The binder covered a surface of β-strands and adjoining loops on a PKD domain-containing protein from Bacteroidota, where aromatic and aliphatic side chains lay among charged ones. All structures and effects on binding were evaluated in silico, with a model scoring each interface, and none was measured.

The target sequence was: MKATSVLFVAFLFFAASCGKTPFPCFIVSEKEDSIPVNKMVYFNAICSDNAKEYFWAFPNDSVAYEEYVGYIFRDTGNAEVSLMVGNGNKTQRMVKHLHVVQ

The starting antibody Fv was: VH: QVHLVQSGAEVKEPGSSVTVSCKASGGSSWDHIISWVRQAPGQGLEWMGGIYPLDGYATSAQRFQGRVTFTADESTTTVYMDLSSLRSDDTAVYYCAREKEFGEDEPLGPVSYYFDSWGQGTLVTVSS VL: EIVMTQSPATLSLSSGERATLSCRASRSVGSNLAWYQQKPGQAPRLLIYDASNRATGFSARFAGSGSGTEFTLTISSLQSEDSAIYYCQQTHERKQLTFGQGTKVEIK

The two are predicted to dock like this:
């Protein structure tokens, strides 16, 4: 059954589709050492490479999945924001340390 | 409000390069992407690419890759577009424009962006 | 690349008439669609964002609608100052932004 073997191989190739290793990158709409408290701050992952999926982690267990999101910091001091990007197979993560001020 | 002020008109020979500057004044635009859009005489708008000045991230439209470079100088709050290997069909008005976020007021909601501020335009004429 | 196609190329109408401008995307752009107005000798000006939201400084005579692949800009009562070229733009493909070719609106 030659046709069955060809279809099986073709199906495996589609299932194993992968791109290059994703590279996380994001832009913050405010200076990272002077993030205003109680103001919307925007986070843009446009500079990421080979990314199909996005996962943000903000303070207070806040998460988001869009490429471009806003967040409001409610406490001054140091804060961490992480971005994980994925291509369906591989994921990579980065973290920025921000300083939130009055 | 933010004002984008561009350098003056240029006349260039084929095969040369041009650099157009775009200075931000009258507010904070340094935390936003500055894009470049050109318009040949009597023609439509063509996006060329852009730069995020704070970290130097730049992207270009595929048709300009290899010919266009974007740079930024924080000390003068100025971005630059350099277009090389000029041809007569590069004759156009070149605009810089600021990308501004538009979206929901709620945190974590979807955000989009559009060009809310434009420079006055810079005519580049390529002649033999 | 998402191709944006506008129609008609030129719209000649009398003052007070309703103008209807169409913009079609080759693939869905959701609501990531803007309209810009460009008057002779001037830079473009943001008119509509997110398909239907009017930018500050434009009369309620301007209305945008549509989603996905088909979008419309309507000017309900055409005034002489509305004579311009109107461009649609998609931002769904964020690393390859594209404009429609424009619709020129003119007063007879």
């Amino acid at each position: 059954m030659k046709a069955t073997s060809v279809l099986f191989v073709a199906f495996l190739f589609f299932a194993a589709s992968c791109g290059k290793t994703p590279f996380p990158c994001f832009i913050v709409s405010e200076k990272e050492d002077s993030i205003p408290v109680n103001k919307m701050v925007y986070f843009n992952a446009i500079c990421s490479d080979n990314a199909k999926e996005y996962f943000w982690a903000f303070p207070n267990d806040s998460v988001a999945y869009e490429e471009y999101v806003g967040y409001i910091f409610r406490d001054t001091g140091n804060a961490e924001v992480s971005l994980m990007v994925g291509n369906g197979n591989k994921t990579q993560r980065m973290v920025k340390h921000l300083h939130v001020v009055q | 409000q933010v004002h984008l002020v561009q350098s003056g008109a240029e006349v260039k020979e084929p095969g040369s390069s041009v650099t157009v500057s775009c200075k931000a004044s009258g507010g904070s635009s340094w935390d936003h992407i500055i894009s470049w859009v050109r318009q040949a005489p009597g023609q439509g708008l063509e996006w060329m690419g852009g730069i995020y000045p704070l970290d130097g991230y730049a992207t270009s439209a595929q048709r300009f890759q290899g010919r266009v470079t974007f740079t930024a100088d924080e000390s003068t709050t100025t971005v630059y577009m350099d277009l090389s290997s000029l041809r007569s069909d590069d004759t156009a008005v070149y605009y810089c424009a600021r990308e501004k976020e538009f979206g929901e007021d709620e945190p974590l909601g979807p955000v989009s962006y559009y060009f809310d501020s434009w420079g006055q335009g810079t005519l580049v004429t390529v002649s033999s | 690349e998402i191709v944006m196609t506008q129609s008609p190329a030129t719209l000649s109408l009398s003052s007070g008439e309703r103008a209807t401008l169409s913009c079609r995307a080759s693939r869905s752009v959701g609501s990531n669609l803007a309209w810009y107005q460009q008057k002779p000798g001037q830079a473009p000006r943001l008119l509509i964002y997110d398909a239907s939201n009017r930018a500050t400084g434009f009369s309620a005579r301007f209305a945008g609608s549509g989603s996905g692949t088909e979008f419309t800009l309507t000017i309900s009562s055409l005034q002489s100052e509305d004579s311009a070229i109107y461009y649609c733009q998609q931002t769904h493909e964020r690393k390859q932004l594209t404009f429609g070719q424009g619709t020129k609106v003119e007063i007879k």

Residues are numbered sequentially along each chain. H: and L: mark the binder's heavy and light chains, and unprefixed residues belong to the target. At the outset, CDR-H1 and CDR-H2 met the loop from Ile27 to Glu30, CDR-H3 lay across the strands bearing Tyr42 and Tyr68, and CDR-L3 reached Ile46 and Glu67. Each variant was built on the incumbent, the best design so far, and compared with it.

The first variant was H:Tyr52Phe + L:Arg94Gln. The tyrosine touched Ile27 and hydrogen-bonded to the Val28 backbone, while the arginine lay against Ile46 and Tyr68 and formed a salt bridge with Glu67. The pair was predicted to weaken binding greatly. No reliable pose emerged, so the cost could not be assigned to the missing hydroxyl or the missing charge.

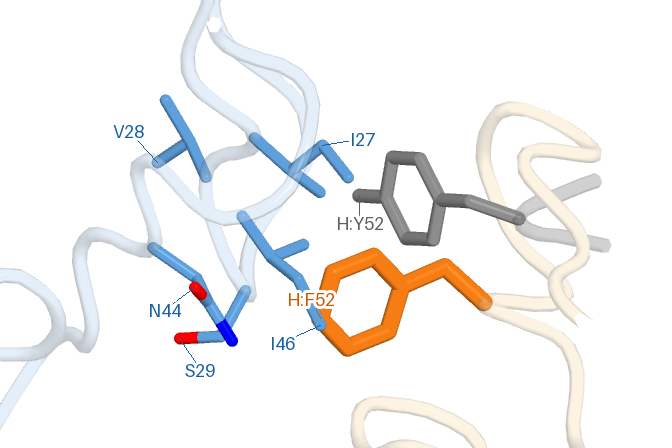
H:Tyr52Phe near Ile27, Val28 and Ser29, with the old side chain gray, the new one orange and target residues blue. Throughout, dashed lines are the polar contacts of just the one model drawn; the text follows the consensus of the predictions, so the two can differ.

H:Asp31Ser + L:Arg94Phe replaced the same arginine and an aspartate that touched Ser29 close to the like-charged Glu30. This variant was far inferior by the score and could not be placed with confidence. Any relief of repulsion may have been outweighed by leaving Glu67 without a polar partner.

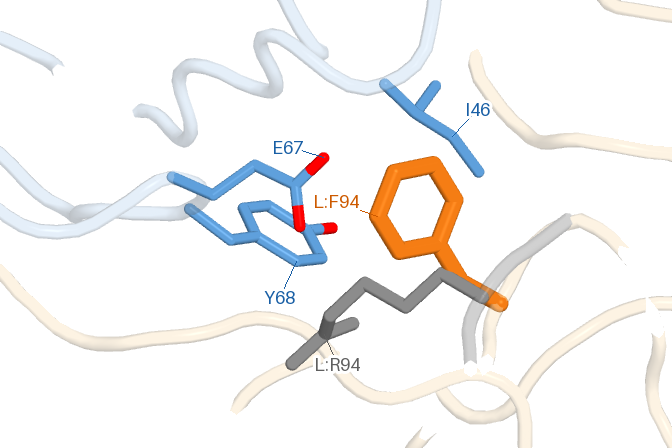
L:Arg94Phe near Ile46, Glu67 and Tyr68, overlaid on the earlier pose.

In H:Glu101Asp + H:Glu104Lys, the first glutamate had rested against Tyr42 and the second had grazed Met40. Predicted binding fell steeply. Without a dependable pose, the shortened side chain and the reversed charge remained equally possible causes.

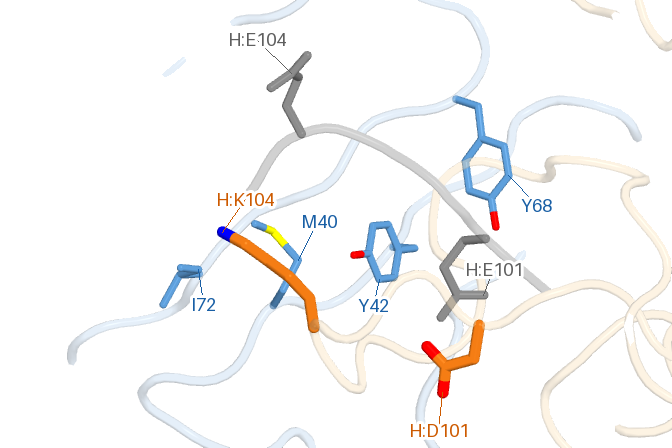
H:Glu101Asp + H:Glu104Lys near Met40, Tyr42 and Tyr68, overlaid on the earlier pose.

H:Ile33Phe + L:Arg94Gln altered an isoleucine that brushed Ile27, Asn44 and Ile46, together with the arginine paired with Glu67. It was predicted to strengthen binding greatly and became the incumbent. L:Gln94 hydrogen-bonded to both Asn44 and Glu67, as an amide's donor and acceptor allow, and still touched Ile46 and Tyr68. H:Phe33 made no steady contact, but its loop gained contacts with Ser29, Glu30 and Tyr42, while H:Tyr52 lost its bond to Val28. Since the glutamine had also appeared in the first variant, its value probably depended on its surroundings.

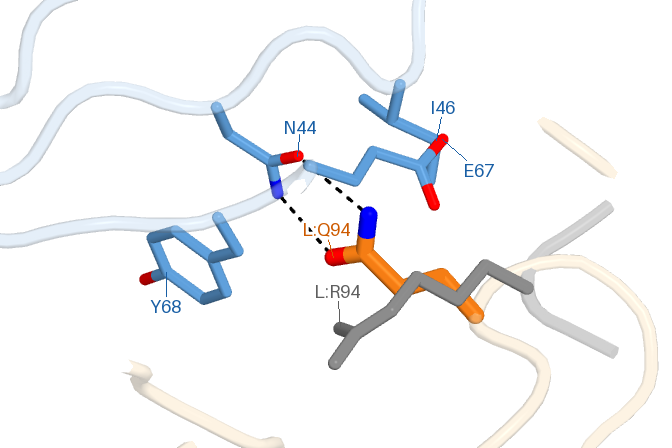
L:Arg94Gln among Asn44, Ile46, Glu67 and Tyr68.

Next came H:Tyr52Trp + H:Glu104Asp. The tyrosine now touched Ile27 and hydrogen-bonded to Asn44, and the glutamate lay against Ile72. The score placed this variant far below the incumbent. The tryptophan reached Ile27 and Ile46 but not Asn44, the aspartate only skimmed Asn38 and Ile72, and CDR-H1 lost contacts with Ser29 and Glu30. The larger ring may have displaced that neighbouring loop.

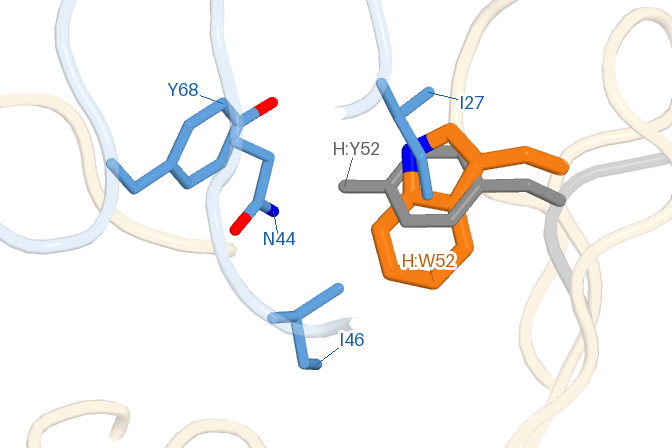
H:Tyr52Trp near Ile27, Asn44 and Ile46.

H:Asp55Tyr + H:Gly109Asp changed an aspartate beside Ile27 and a glycine whose backbone hydrogen-bonded to that of Gly70. Binding was predicted to weaken sharply, and the pose was uncertain. A side chain at H:109 might obstruct the close approach of the two backbones.

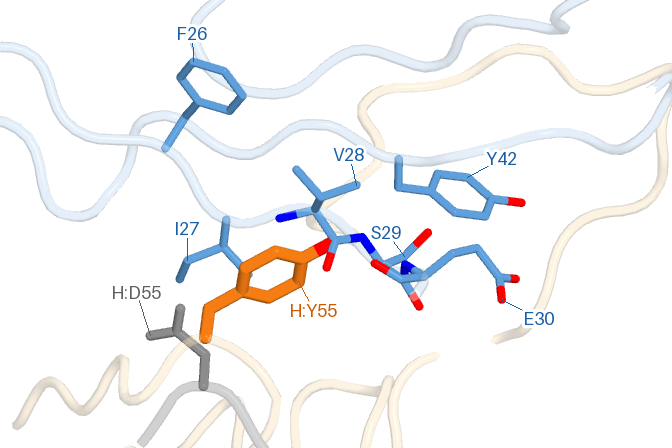
H:Asp55Tyr near Ile27, Val28 and Ser29, overlaid on the earlier pose.

H:Asp105Asn + H:Gly109Asp combined that glycine change with neutralization of an aspartate at the edge of Met40. It proved far inferior by the score, again with no trustworthy pose. Suspicion fell on the shared H:Gly109Asp, although it had not been tested alone.

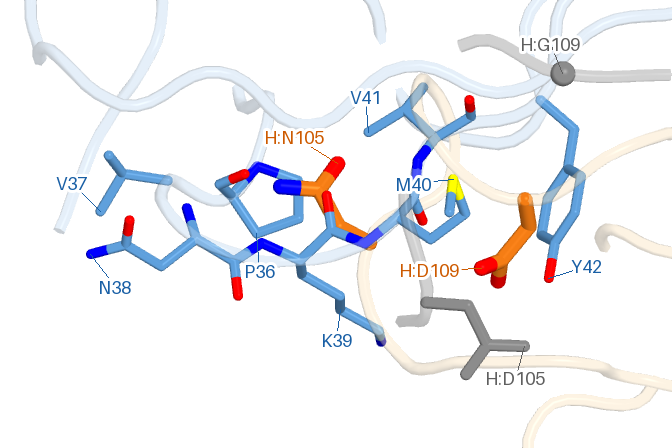
H:Asp105Asn + H:Gly109Asp with target residues Pro36 to Tyr42, overlaid on the earlier pose.

H:Asp55Tyr + L:His92Lys replaced the aspartate beside Ile27 and a histidine with no steady target contact. The model predicted much weaker binding and settled on no pose. As only H:55 had touched the target, the bulky tyrosine was the likelier cause.

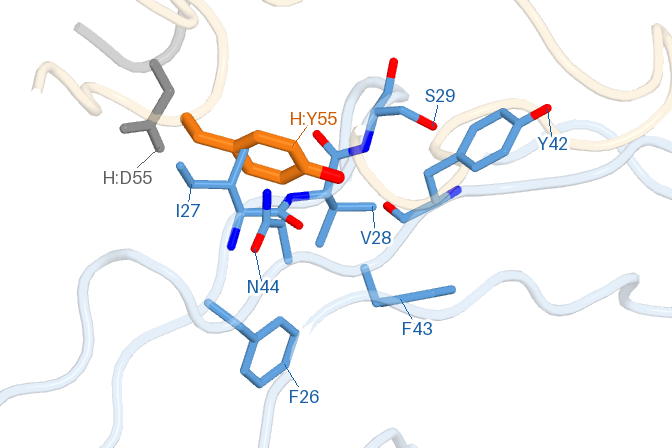
H:Asp55Tyr near Ile27, Tyr42 and Asn44, overlaid on the earlier pose.

H:Asp55Glu + H:Glu106Asp lengthened the acid beside Ile27 and shortened one that brushed Met40 and Ile72. Although charge was conserved, the variant was far inferior by the score and lacked a reliable pose. H:55 may have had little room for anything larger than aspartate.

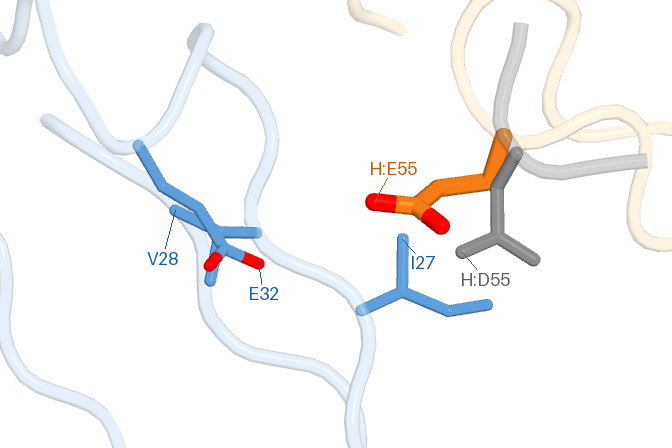
H:Asp55Glu near Ile27, Val28 and Glu32.

In H:Tyr57Ile + H:Thr59Ile, the tyrosine had covered Ile27, Ile46 and Cys47 and hydrogen-bonded to the Ile46 backbone, whereas the threonine only grazed Ile46. A large loss of binding was predicted, with no credible placement. A short, branched side chain probably could not span this nonpolar patch as the ring had.

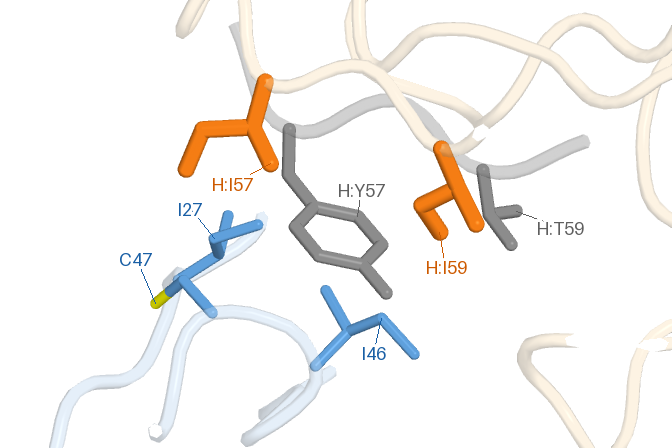
H:Tyr57Ile + H:Thr59Ile near Ile27, Ile46 and Cys47.

H:Glu101Tyr + L:Gln94Arg replaced a glutamate then in light contact with Tyr42 and the glutamine bonded to Asn44 and Glu67. By the score, it was markedly inferior. The tyrosine settled against Tyr42 and the arginine restored the Glu67 salt bridge, but lost Asn44 and Ile46. CDR-H1 also gave up its newly gained contacts. This suggested that bridging two polar residues suited L:94 better than one ion pair, though the tyrosine could have contributed.

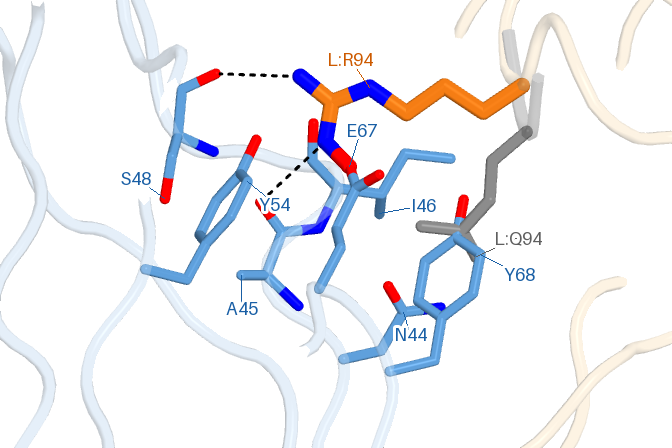
L:Gln94Arg near Asn44, Ile46, Glu67 and Tyr68.

H:Glu99Met + H:Glu106Asn removed two acids, one hydrogen-bonded to Tyr68 and the other skimming Met40 and Ile72. The pair was predicted to strengthen binding and was carried forward. The methionine made no steady contact, and the asparagine merely grazed Met40. Elsewhere, H:Leu54 and H:Glu74 engaged Lys31, and CDR-H1 shed the same contacts as in the preceding variant. The contacts did not explain the gain; a less negative CDR-H3 may have suited a surface carrying Glu66 and Glu67.

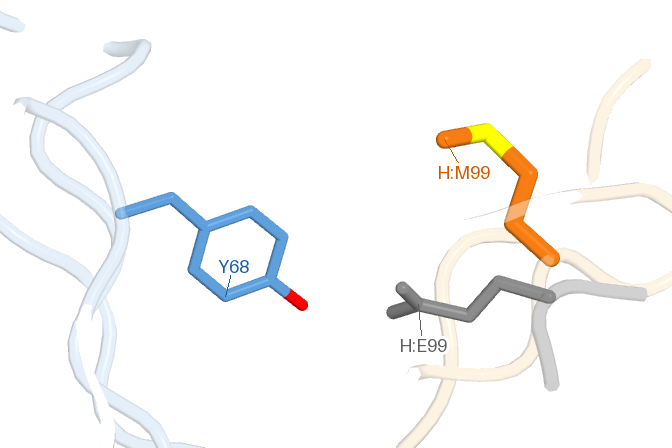
H:Glu99Met beside Tyr68.

H:Phe102Ser + H:Gly109Asp changed a phenylalanine with no steady target contact and the glycine, which now lay lightly along Glu66 and Tyr68 to Gly70. The variant scored far below the new incumbent and had no dependable pose. The aspartate was again suspect, although the phenylalanine may have supported the loop internally.

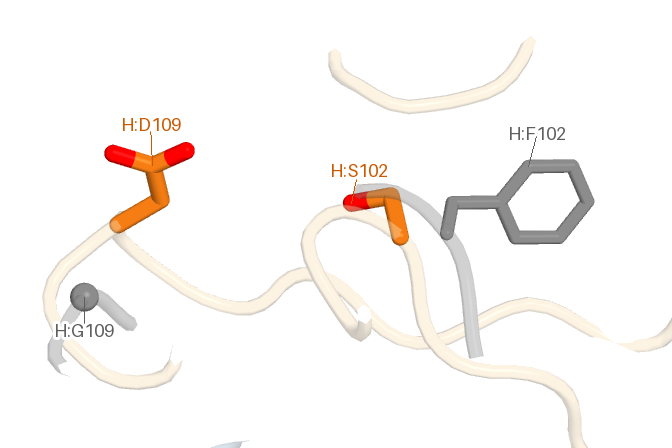
H:Phe102Ser + H:Gly109Asp overlaid on the earlier pose, with no target residue near enough to be drawn.

H:Tyr57Val + H:Gly109Asp altered the same glycine and the tyrosine covering Ile27, Ile46 and Cys47. It was predicted to weaken binding severely. The valine kept Ile27 and Cys47 but lost Ile46, and the aspartate only brushed the strand. H:Phe33 moved against Ile46, H:Tyr52 switched from Asn44 to Val28, and H:Asp55 left Ile27, suggesting that CDR-H2 had shifted without the ring.

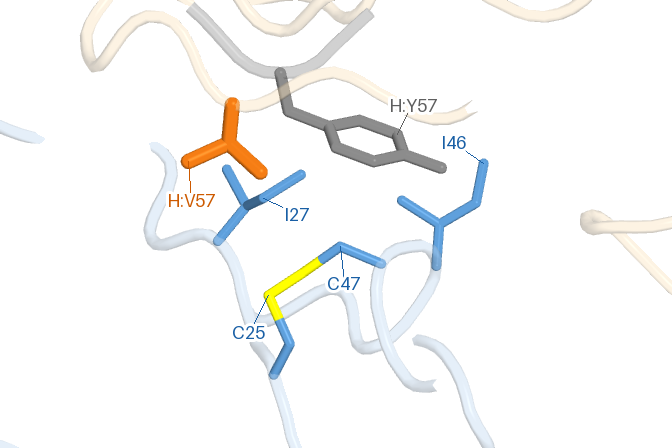
H:Tyr57Val near Ile27, Ile46 and Cys47.

H:Asp31Ser + H:Gly103Ile replaced the aspartate near Glu30 and a glycine that grazed Met40. The result was inferior by the score. The serine lightly touched Ser29 and the isoleucine gained contact with Met40 and Tyr42, but H:Leu108 lost its backbone hydrogen bond to Gly70. The added bulk may have levered CDR-H3 away from the strand.

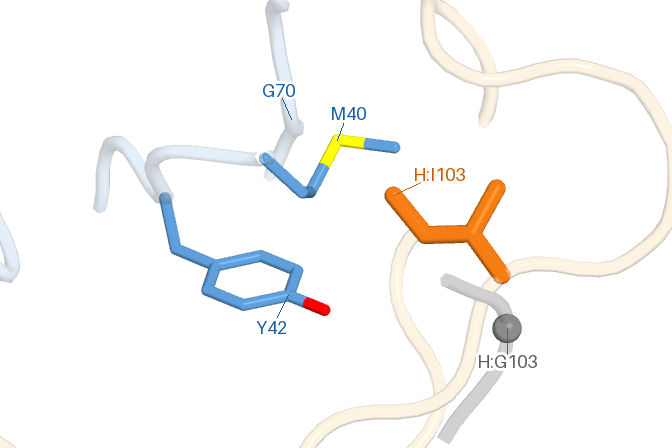
H:Gly103Ile near Met40, Tyr42 and Gly70.

H:Tyr57Ile + H:Gly109Ser again changed the tyrosine over Ile27, Ile46 and Cys47 and the glycine along the strand. Much weaker binding was predicted. The isoleucine retained only Cys47, the serine made glancing contacts, and CDR-H2 rearranged much as it had with valine. That recurrence pointed toward the missing ring, without clearing the serine.

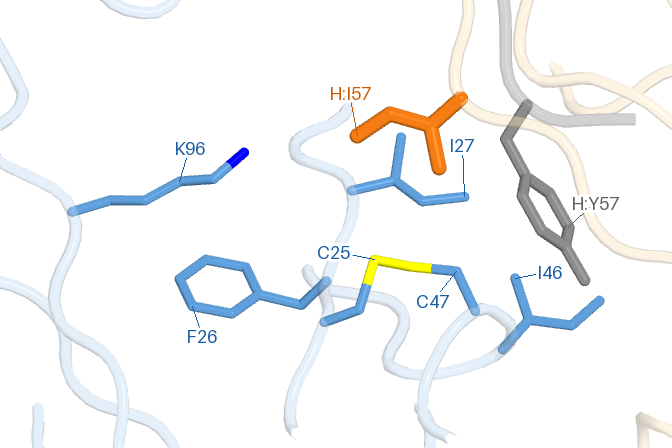
H:Tyr57Ile near Ile27, Ile46 and Cys47.

In H:Tyr52Phe + H:Asp105Asn, the tyrosine had touched Ile27 and hydrogen-bonded to Asn44 and Tyr68, and the aspartate had brushed Met40. This variant was superior by the score and became the incumbent. The phenylalanine lay along Ile27, Val28 and Ser29, the asparagine made no steady contact, and the salt bridge from H:Glu74 to Lys31 disappeared. Broader ring contact or one fewer acid may have helped. Both changes had earlier appeared in inferior variants, with other partners and on other backgrounds.

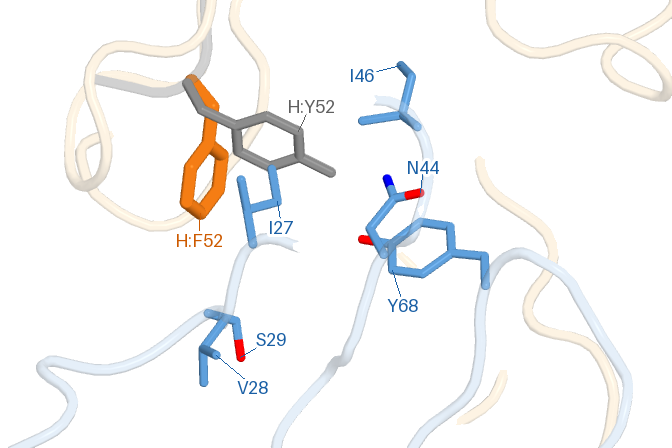
H:Tyr52Phe near Ile27, Val28, Ser29 and Asn44.

This design was the best overall, carrying H:Ile33Phe + H:Tyr52Phe + H:Glu99Met + H:Asp105Asn + H:Glu106Asn + L:Arg94Gln. It was far superior to the start by the score, and its interface was predicted with confidence.

Its sequence was: VH: QVHLVQSGAEVKEPGSSVTVSCKASGGSSWDHFISWVRQAPGQGLEWMGGIFPLDGYATSAQRFQGRVTFTADESTTTVYMDLSSLRSDDTAVYYCARMKEFGENNPLGPVSYYFDSWGQGTLVTVSS VL: EIVMTQSPATLSLSSGERATLSCRASRSVGSNLAWYQQKPGQAPRLLIYDASNRATGFSARFAGSGSGTEFTLTISSLQSEDSAIYYCQQTHEQKQLTFGQGTKVEIK

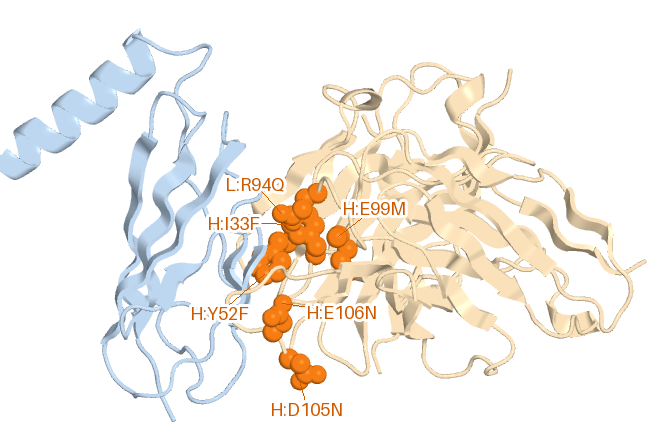
The whole final complex, with the target pale blue, the binder pale orange and side chains differing from the start shown as orange spheres.

Taken together, the predictions favored aromatic cover for the patch of Ile27, Ile46 and Cys47, supplied by H:Phe33, H:Phe52 and H:Tyr57, with a short aspartate retained at H:55. They favored an amide at L:94 linking Asn44 and Glu67, beside L:Lys95 bonded to the Ile46 backbone. On the strands, H:Leu108 met Phe58, Ala64 and Tyr71, and H:Val111 met Tyr42, Tyr68 and Val69. Neither was varied, but both combined nonpolar contact with a backbone hydrogen bond, to Gly70 and Tyr68 respectively. H:Glu101 and H:Tyr113 also engaged Tyr68.

Because changes always came in pairs, these preferences remained inferences. The predictions favored neutral residues at H:99, H:105 and H:106, and retention of the glycines at H:103 and H:109. They disfavored tryptophan at H:52, larger residues at H:55, branched aliphatic residues at H:57 and phenylalanine at L:94, as well as extra contacts gained at the expense of backbone pairing along the target's strand.